The binder in this section covers a largely polar surface of its target, formed by helices, strand ends and loops and rich in asparagine, with a small greasy pocket set among the amide side chains. The target is an endonuclease/exonuclease/phosphatase from Bacillota, and the sequence shown may be only one domain of it. The binder is an antibody Fv, a heavy and a light variable domain. Every structure and every binding effect described here is a computational prediction, not a measurement.

Target sequence: MKIVSWNCNGAFRNKFSRLNELNADIYIIQECEDPNKTNAASYTQFANNHIWIGHGHKGLGIFARDTIKLKNNNWPSYGLEYFLSCRVDDKFNLLGIWGCNNYIEDIHTYVQIHKRHLENCIIGGDFNSNAIWDKNINAEITQRLSVN

Starting design, heavy and light chains: VH: QVQLVQSGAEVKKPGASVKVSCKASGYTETGANFSWVRQAPGQGIEWMGWINRFSESTNYAQKVQGRVTMTTDRSTSTAYMDLRSLRSDDTAVYYCARNKTGFDGDDDYELAMDVWGQGTTVTVSS VL: DVVMTQSPLSLPVTLGQPASISCRSSQSLSDDDGGDHLNWFQQRPGQSPRRLIYKASNRVSGVPDRFSGSGSGTDFTLKISRVEAEDVGFYYCMQSLELPLTFGGGTKVEIK

Structure prediction before any mutation:
Amino acid sequence: MKIVSWNCNGAFRNKFSRLNELNADIYIIQECEDPNKTNAASYTQFANNHIWIGHGHKGLGIFARDTIKLKNNNWPSYGLEYFLSCRVDDKFNLLGIWGCNNYIEDIHTYVQIHKRHLENCIIGGDFNSNAIWDKNINAEITQRLSVN
Amino acid sequence: QVQLVQSGAEVKKPGASVKVSCKASGYTETGANFSWVRQAPGQGIEWMGWINRFSESTNYAQKVQGRVTMTTDRSTSTAYMDLRSLRSDDTAVYYCARNKTGFDGDDDYELAMDVWGQGTTVTVSS
Amino acid sequence: DVVMTQSPLSLPVTLGQPASISCRSSQSLSDDDGGDHLNWFQQRPGQSPRRLIYKASNRVSGVPDRFSGSGSGTDFTLKISRVEAEDVGFYYCMQSLELPLTFGGGTKVEIK
Repeated sequence: MKIVSWNCNGAFRNKFSRLNELNADIYIIQECEDPNKTNAASYTQFANNHIWIGHGHKGLGIFARDTIKLKNNNWPSYGLEYFLSCRVDDKFNLLGIWGCNNYIEDIHTYVQIHKRHLENCIIGGDFNSNAIWDKNINAEITQRLSVN
Repeated sequence: QVQLVQSGAEVKKPGASVKVSCKASGYTETGANFSWVRQAPGQGIEWMGWINRFSESTNYAQKVQGRVTMTTDRSTSTAYMDLRSLRSDDTAVYYCARNKTGFDGDDDYELAMDVWGQGTTVTVSS
Repeated sequence: DVVMTQSPLSLPVTLGQPASISCRSSQSLSDDDGGDHLNWFQQRPGQSPRRLIYKASNRVSGVPDRFSGSGSGTDFTLKISRVEAEDVGFYYCMQSLELPLTFGGGTKVEIK
């Protein structure tokens, strides 16, 4: 299973076709529009299987092939924003993150609060940091929280 | 081959409702929104809306907003269009059509409405 | 809503002669990458519509090569190089750039 995270810097409805060459199974996209509040026909079709959170025209989305079952876990946020967890094929959890500005402490806090859920969880996103990371997981490409 | 098979013709009185079904067969269960369109006698084609098969999210054309409900049953691969408060100008052939998704589809997001049902004639008369 | 205008409304042709159908949109159908979200459909008498052309100029698999699409922006053309008896029916353009999806008014192709 190939999972890709990309901060699209807005206007994802005009940019999602760039993902075709990556041929991933799941995309975690930061700064994308709500697929349910757009009139862009092709974006609505691309987002056939998605979960999204956000405000206004920007948010955090998880998009998957139609053969992949996504279920929003609805984990309590405790006032922290842009953390989106889902169950993938009833097999593992996926946590998508969009770290805005100086979010590294909030990301760390969220991970500690949900620590028990994260033992069988893939974490991907834009952590808004310069940390370089690598983990031995079944995912091909992910960004992971680097906490030192 | 994918086929869309619709329910049979209906005759209704003004003010009634109609529910048209559209069953997909020979289908891989992936990559589809279901559009509904209609064609009045001797007229062109009007898009009524679509339903996302997974989320069940809908987008309705403004002209039918408030009178239409689109649903889907994934276990039977069947889409439904319920049109309420029927008027004589709702007399038309109603079609369901598959909108192939680009994410799970072939190599082109613009394969919209690539498979059509046979049509369901709805006649609204007193 | 994007308004699609077709001409002519009726197009009588002689078998073996070319046919040309025009479609104009009230706004550009070009995306940021230059793709034109214009589709052509054929509806034979008593049948459901069938898509012929997508993205203005690409033939759907199985559509005869006598059908071709051209144009960009707001002006599009469907051509049939040599009309055959089976080409009788209505032809519709449809824009798929924005919701609601909107169709042209149709062009009736018939044999003289």

Residues are numbered sequentially along each chain, not by an antibody scheme. In the starting model, heavy Phe103, in CDR-H3, fills the greasy pocket, lying against target Asp25, Tyr27, Phe46, Ala64 and Arg65. Heavy Tyr109 lies against target Phe16, Ser17, Asn20 and Phe46, and heavy Trp50 covers target Ala41, Thr44 and Gln45. The light chain contributes mainly through CDR-L3, whose backbone pairs with that of target Asn39 and Ala41. This design is the first template.

The first step tests heavy p.Phe54Lys + p.Ser57Asn + p.Phe103Ile. In the template, Phe54 rests on target Asp66, Ser57 hydrogen-bonds to target Asn36, and Phe103 occupies the pocket, where its backbone also bonds to target Arg65. The variant ranks lower, so the template stays. The new side chains are placed too uncertainly for their contacts to be read. One possible reason is that isoleucine, smaller and not aromatic, fills the pocket less well, but the three mutations cannot be separated.

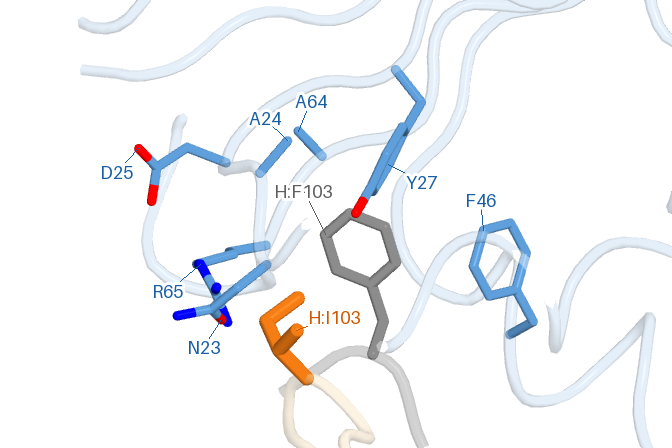
Heavy p.Phe103Ile laid onto the earlier design's pose, with the old side chain in gray, the new one in orange and target Asn23, Ala24, Asp25, Tyr27, Phe46, Ala64 and Arg65 in blue. Dashes in these pictures mark polar contacts in a single prediction; the description keeps to bonds found in a majority of the models.

The next step combines heavy p.Phe54Asn + p.Phe103Ile, leaving Ser57 alone. The same two aromatic contacts are at stake, one on target Asp66 and one in the pocket. Again the variant is inferior by the score, and the template is kept. The model does not settle where either new residue sits. Both mutations replace an aromatic ring with a smaller side chain, which may cost buried surface.

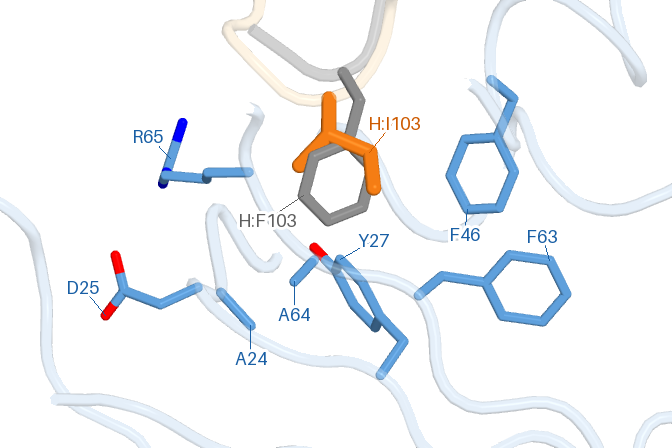
Heavy p.Phe103Ile beside target Ala24, Asp25, Tyr27, Phe46, Phe63, Ala64 and Arg65.

The light chain is mutated in the third step, with light p.Asp33Glu + p.Leu99Arg. Asp33, in CDR-L1, only grazes target Asn14 and Ser17. Leu99, in CDR-L3, lies against target Asn39 and Ala41 while its backbone pairs with Asn39. The predicted effect is negative, and the template is unchanged. No contacts can be assigned reliably to the new residues. A long, charged arginine may suit this spot less well than a compact, greasy leucine.

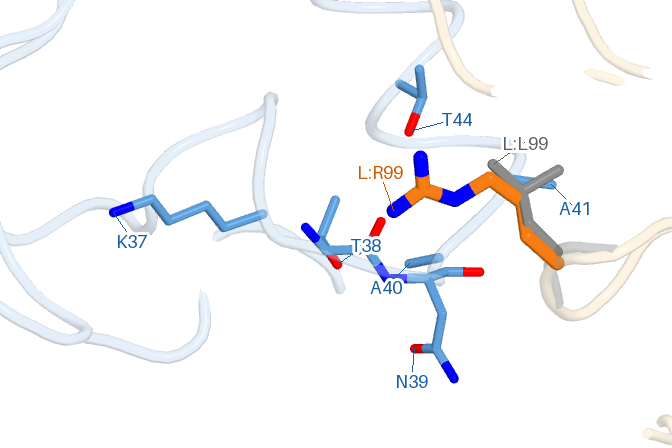
Light p.Leu99Arg laid onto the earlier design's pose, near target Lys37, Thr38, Asn39, Ala40, Ala41 and Thr44.

The fourth step joins heavy p.Asp106Lys + light p.Leu99Tyr. Asp106, in CDR-H3, has no steady contact with the target, while light Leu99 holds the place just described. This variant ranks higher than the template and replaces it. Lys106 comes only lightly near target Asn20. Light Tyr99 keeps the backbone pairing with Asn39 and the contacts with Asn39 and Ala41, and now also reaches Thr44. The larger aromatic ring probably explains that extra reach, although the lysine may share in the gain.

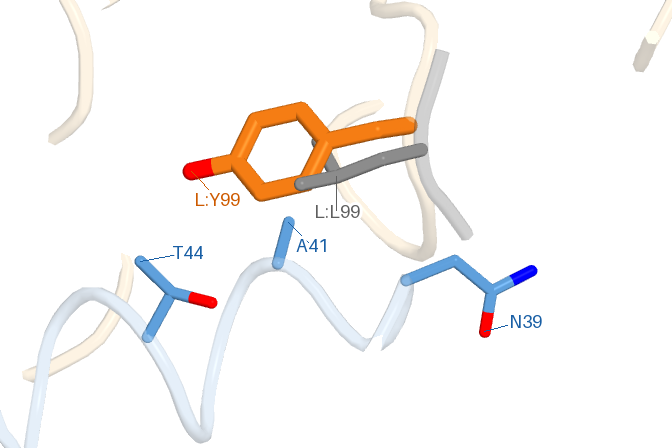
Light p.Leu99Tyr beside target Asn39, Ala41 and Thr44.

Three heavy-chain positions change in the fifth step: p.Gly31Ser + p.Asn33Phe + p.Leu111Thr. In the template, Gly31 grazes target Asp66, Asn33 grazes Thr44 and Asn48, and Leu111 grazes Gln45. By the score the variant is far superior, and it becomes the new template. Ser31 hydrogen-bonds to Asn48, Phe33 lies against Thr44 and His50, and the backbone of Thr111 bonds to Gln45. Nearby, the backbone of heavy Ala32 now pairs with that of Asn48, though the side chain of heavy Asn52 gives up its bond to the Asn48 backbone. Weak contacts have become definite ones at all three positions, which may account for the gain, but no single mutation can claim it.

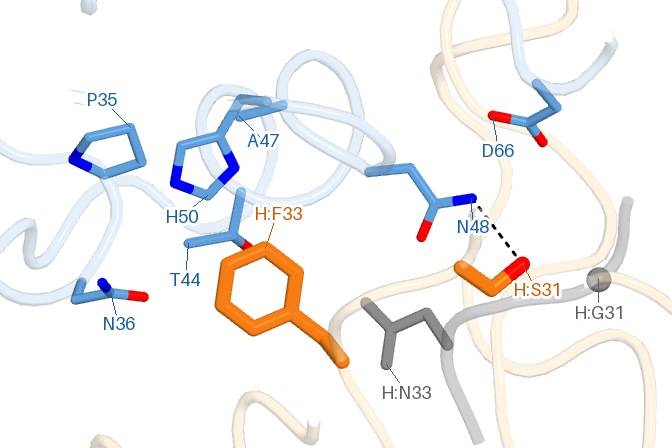
Heavy p.Asn33Phe and p.Gly31Ser beside target Pro35, Asn36, Thr44, Ala47, Asn48, His50 and Asp66.

In the sixth step, heavy p.Gly105Tyr + p.Glu110Asp alters CDR-H3. Gly105 sits loosely near target Asn20, Asn23 and Arg65, and Glu110 loosely near Gln45. The variant ranks lower, and the template stands. Tyr105 finds no steady partner, and Asp110 makes only light contact with Ser42 and Gln45. Meanwhile heavy Thr30 leaves Asn49 and Asp66, and Ala32 loses its backbone pairing with Asn48. Asn52 and Thr101 gain bonds to Asn48, so the contacts do not fully explain the drop.

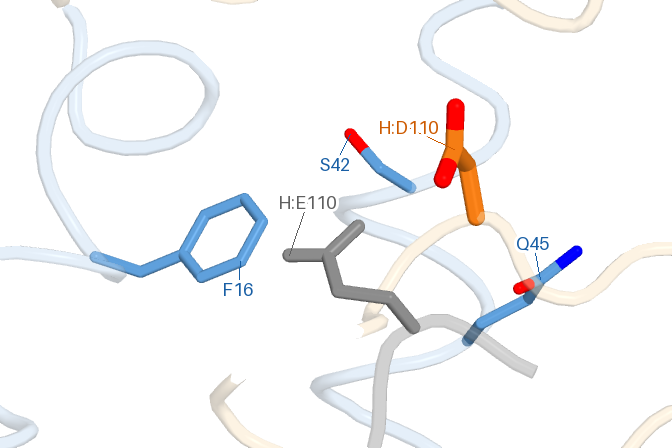
Heavy p.Glu110Asp beside target Phe16, Ser42 and Gln45.

The seventh step brings together heavy p.Glu29Leu + p.Tyr109Met + light p.Tyr99Thr. Heavy Glu29 has no steady contact. Heavy Tyr109 lies against target Phe16, Asn20 and Phe46 and hydrogen-bonds to Asn20. Light Tyr99 covers Asn39, Ala41 and Thr44, and in this template its side chain also bonds to Thr44. The predicted effect is strongly negative, so nothing is carried forward. The replacements have no dependable modelled position. Two aromatic side chains are lost at once, a plausible cause, though the shares are unknown.

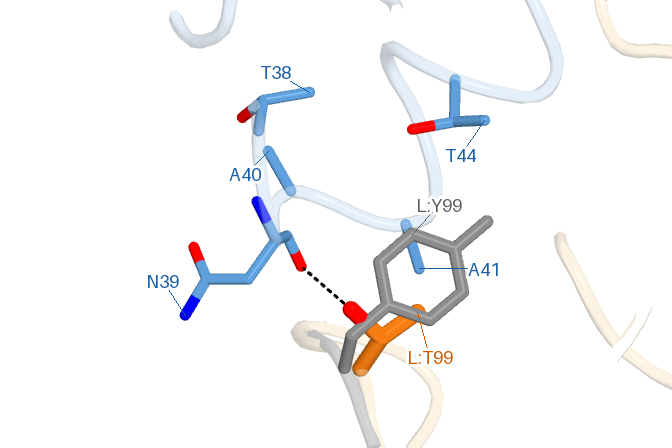
Light p.Tyr99Thr near target Thr38, Asn39, Ala40, Ala41 and Thr44.

The eighth step is heavy p.Ser31His + light p.Asp32Ser. Heavy Ser31, in CDR-H1, hydrogen-bonds to target Asn48, and light Asp32, in CDR-L1, comes lightly near Asn14. The variant is superior by the score, and both mutations enter the template. His31 keeps the bond to Asn48 and adds contact with Asn48 and Asp66, while light Ser32 touches Asn14 as lightly as before. The larger histidine can cover more of this polar edge, which may be why the variant gains.

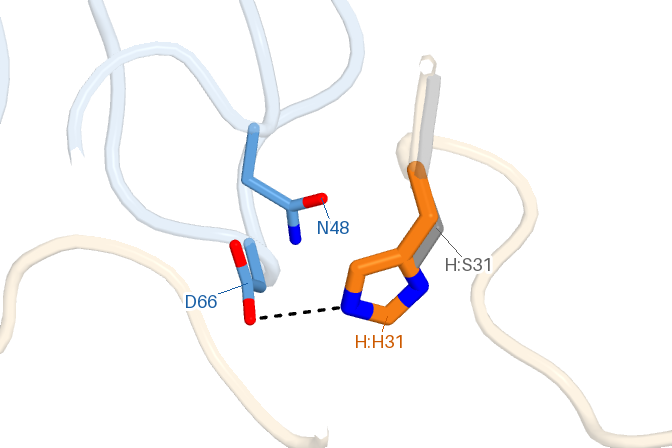
Heavy p.Ser31His beside target Asn48 and Asp66.

Heavy p.Tyr109His + light p.Tyr99Phe make up the ninth step. Heavy Tyr109 now makes only slight contact with target Gln45, whereas light Tyr99 retains its contacts with Asn39, Ala41 and Thr44 and its side-chain bond to Thr44. The variant ranks far lower, and the template remains. Neither new residue is placed with confidence. Phenylalanine keeps the ring but lacks the hydroxyl, so it cannot replace the bond to Thr44; that may contribute, alongside any effect of the histidine.

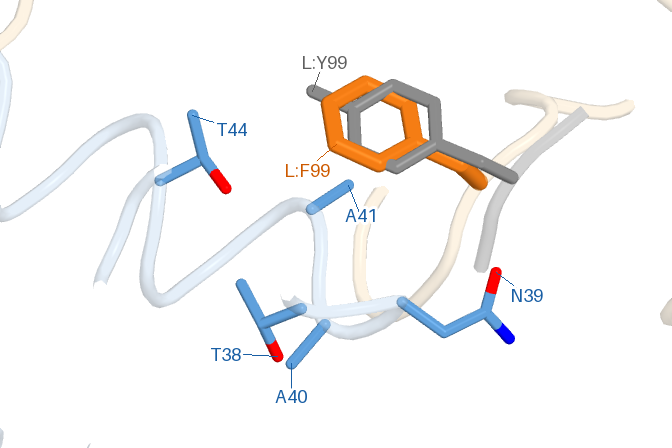
Light p.Tyr99Phe near target Thr38, Asn39, Ala40, Ala41 and Thr44.

The tenth step returns to CDR-H1 with heavy p.Thr30Glu + p.Phe33Gln. Thr30 lies against target Asn49 and Asp66, and its side chain bonds to the Asp66 backbone; Phe33 lies against Pro35, Thr44 and His50. By the score this variant is far inferior, and it is dropped. Glu30 keeps only a faint contact with Lys69, and Gln33 only faint ones with Thr44 and Gln45. Heavy Ala32 also loses its backbone pairing with Asn48. A likely factor is that glutamine lacks the aromatic surface of phenylalanine.

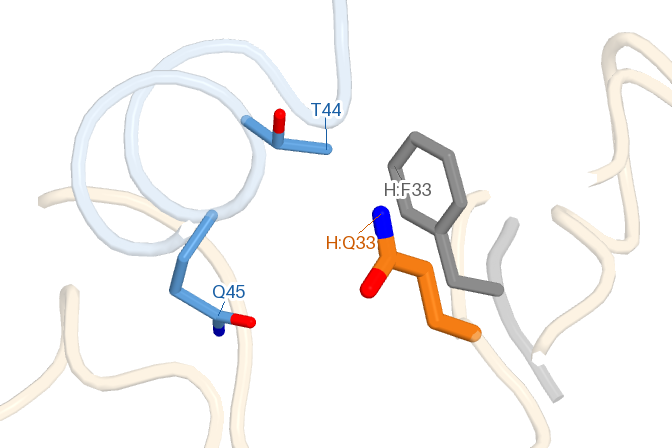
Heavy p.Phe33Gln in the new pose, with the old binder laid onto it, beside target Thr44 and Gln45.

In the eleventh step, heavy p.Ser55Asn + p.Phe103Ile are combined. Ser55 makes slight contact with target Asn36, while Phe103 fills the pocket between Asp25, Tyr27, Phe46, Phe63, Ala64 and Arg65. A large negative effect is predicted, and the template is retained. Asn55 shifts to a slight contact with Asn48. Ile103 stays in the pocket but no longer reaches Phe63, and heavy Thr30 loses its contacts with Asn49 and Asp66. The smaller side chain may fill the pocket incompletely, yet most of its contacts survive, so the size of the drop is not fully explained.

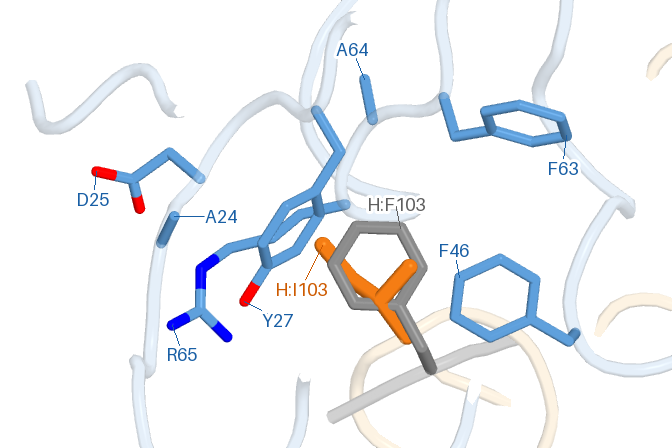
Heavy p.Phe103Ile beside target Ala24, Asp25, Tyr27, Phe46, Phe63, Ala64 and Arg65.

The twelfth step tests heavy p.Phe33Arg + p.Thr111Pro. Phe33 covers Pro35, Thr44 and His50 on the target, and Thr111 bonds to Gln45 through both backbone and side chain. The variant ranks lower, leaving the template in place. Arg33 is not idle: it hydrogen-bonds to Gln45, Asn48 and the Thr44 backbone. Pro111 lies against Ala41 and Gln45 but makes neither of threonine's hydrogen bonds. Their loss may outweigh the arginine's new bonds, though the pairing leaves this open.

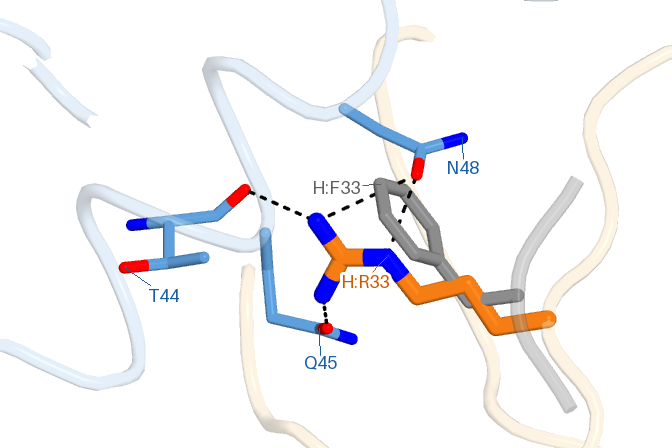
Heavy p.Phe33Arg in the new pose, with the old binder laid onto it, beside target Thr44, Gln45 and Asn48.

Heavy p.Asn52Asp + p.Asp104Ser form the thirteenth step. Asn52, in CDR-H2, touches and hydrogen-bonds to target Asn36, and Asp104, in CDR-H3, is loosely near Arg65. The variant is far inferior by the score, and the template holds. The new contacts cannot be read from the model. Exchanging a neutral amide for a negative charge may disturb the pairing with Asn36, but the change at 104 could matter too.

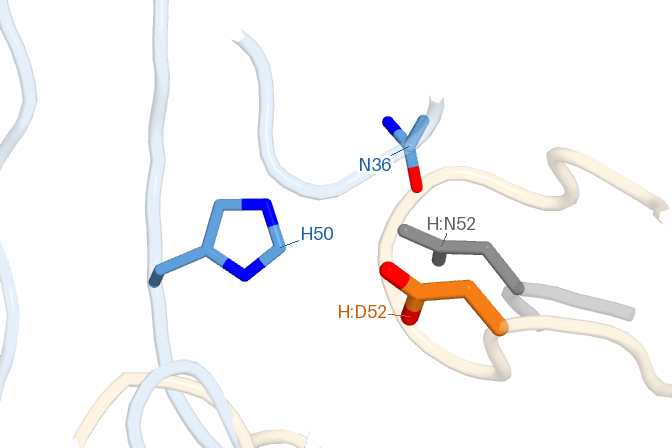
Heavy p.Asn52Asp laid onto the earlier design's pose, near target Asn36 and His50.

The fourteenth step is heavy p.Thr30Tyr + p.Ala32Tyr + light p.Glu98Lys. Heavy Thr30 holds target Asn49 and Asp66, the backbone of heavy Ala32 pairs with that of Asn48, and light Glu98 slightly touches Asn39 and Ala41. This variant ranks far lower, and the template is unchanged. Tyr30 lies against Asp66 and Thr67, Tyr32 keeps only a light contact with Asn48, and light Lys98 touches what glutamate touched. Heavy Phe33 also leaves His50. Two bulky side chains may crowd CDR-H1 out of its earlier position.

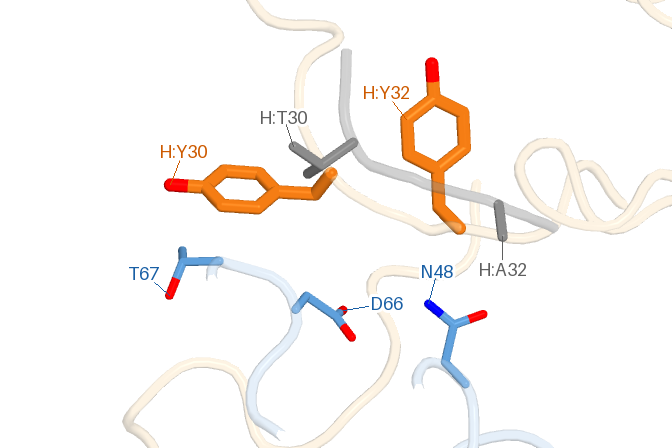
Heavy p.Thr30Tyr and p.Ala32Tyr in the new pose, with the old binder laid onto it, beside target Asn48, Asp66 and Thr67.

Heavy p.Asn52His + p.Phe103Asn follow in the fifteenth step, touching the bond to target Asn36 and the aromatic pocket contact together. The predicted effect is strongly negative, and the template stays. Neither replacement has a reliable position. Asparagine is small and polar, a probable mismatch for a pocket lined by Tyr27, Phe46 and Phe63, though histidine at 52 may also do harm.

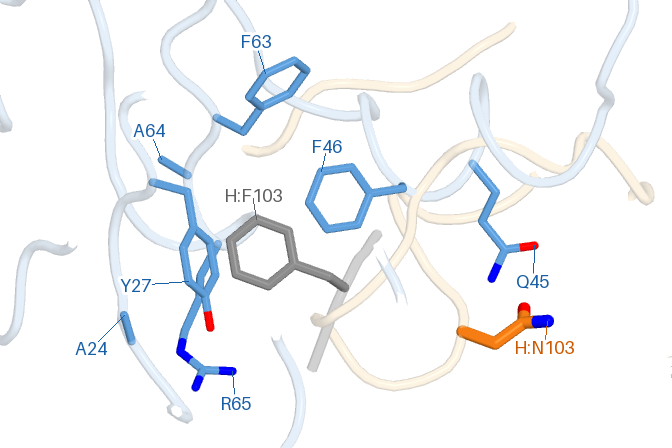
Heavy p.Phe103Asn laid onto the earlier design's pose, near target Ala24, Tyr27, Gln45, Phe46, Phe63, Ala64 and Arg65.

The sixteenth step pairs heavy p.Trp50Asp + p.Phe103Lys. Trp50 lies against target Asn36, and Phe103 fills the pocket. The variant ranks far below the template, which is kept. The new side chains again lack a trustworthy placement. Both mutations put a charge where an aromatic ring sat, which probably weakens the modelled packing.

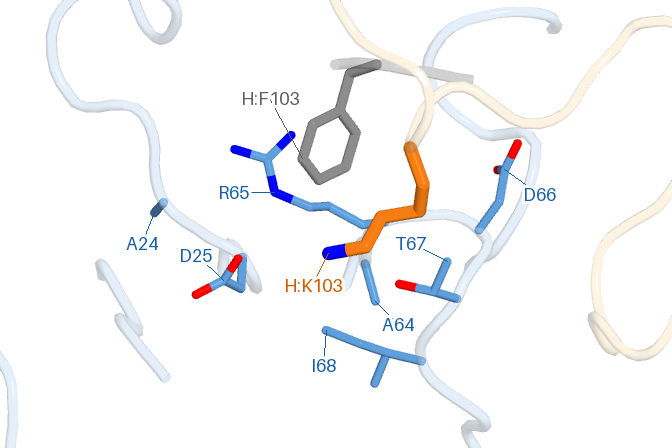
Heavy p.Phe103Lys laid onto the earlier design's pose, near target Ala24, Asp25, Ala64, Arg65, Asp66, Thr67 and Ile68.

The best design overall is therefore the template set at the eighth step. Relative to the start it carries heavy p.Gly31His + p.Asn33Phe + p.Asp106Lys + p.Leu111Thr and light p.Asp32Ser + p.Leu99Tyr, and it ranks far higher than the starting design.

Final design, heavy and light chains: VH: QVQLVQSGAEVKKPGASVKVSCKASGYTETHAFFSWVRQAPGQGIEWMGWINRFSESTNYAQKVQGRVTMTTDRSTSTAYMDLRSLRSDDTAVYYCARNKTGFDGKDDYETAMDVWGQGTTVTVSS VL: DVVMTQSPLSLPVTLGQPASISCRSSQSLSDSDGGDHLNWFQQRPGQSPRRLIYKASNRVSGVPDRFSGSGSGTDFTLKISRVEAEDVGFYYCMQSLEYPLTFGGGTKVEIK

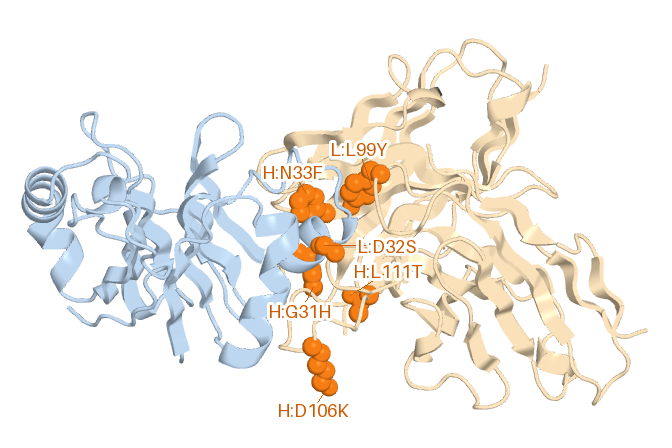
The whole final complex, with the target in pale blue, the binder in pale orange and the side chains that differ from the start as orange spheres.

For this target, the predictions favor a binder that sets aromatic rings in the greasy spots and small or polar groups along the asparagine-rich rim. Heavy 103 appears to need phenylalanine in the pocket around target Tyr27, Phe46 and Phe63: isoleucine, asparagine and lysine all rank lower, though always alongside other mutations. Heavy 33 favors phenylalanine against Thr44 and His50, since glutamine and even a well-bonded arginine come with losses. Light 99 favors tyrosine, which offers both a ring and a hydroxyl to Thr44; the variants with arginine, threonine or phenylalanine there all fall behind.

Around these anchors, heavy 31 suits a polar side chain that bonds to Asn48, with histidine in the best design. Heavy Thr30 and Ala32 are best left small, heavy Asn52 is best kept as the partner of Asn36, and heavy Thr111 is preferred over proline beside Gln45. What the predictions advise against is charge in place of heavy Trp50 or Phe103, and bulk in CDR-H1 at 30 and 32. Because every step combines mutations, these remain preferences for each position, not proven separate effects.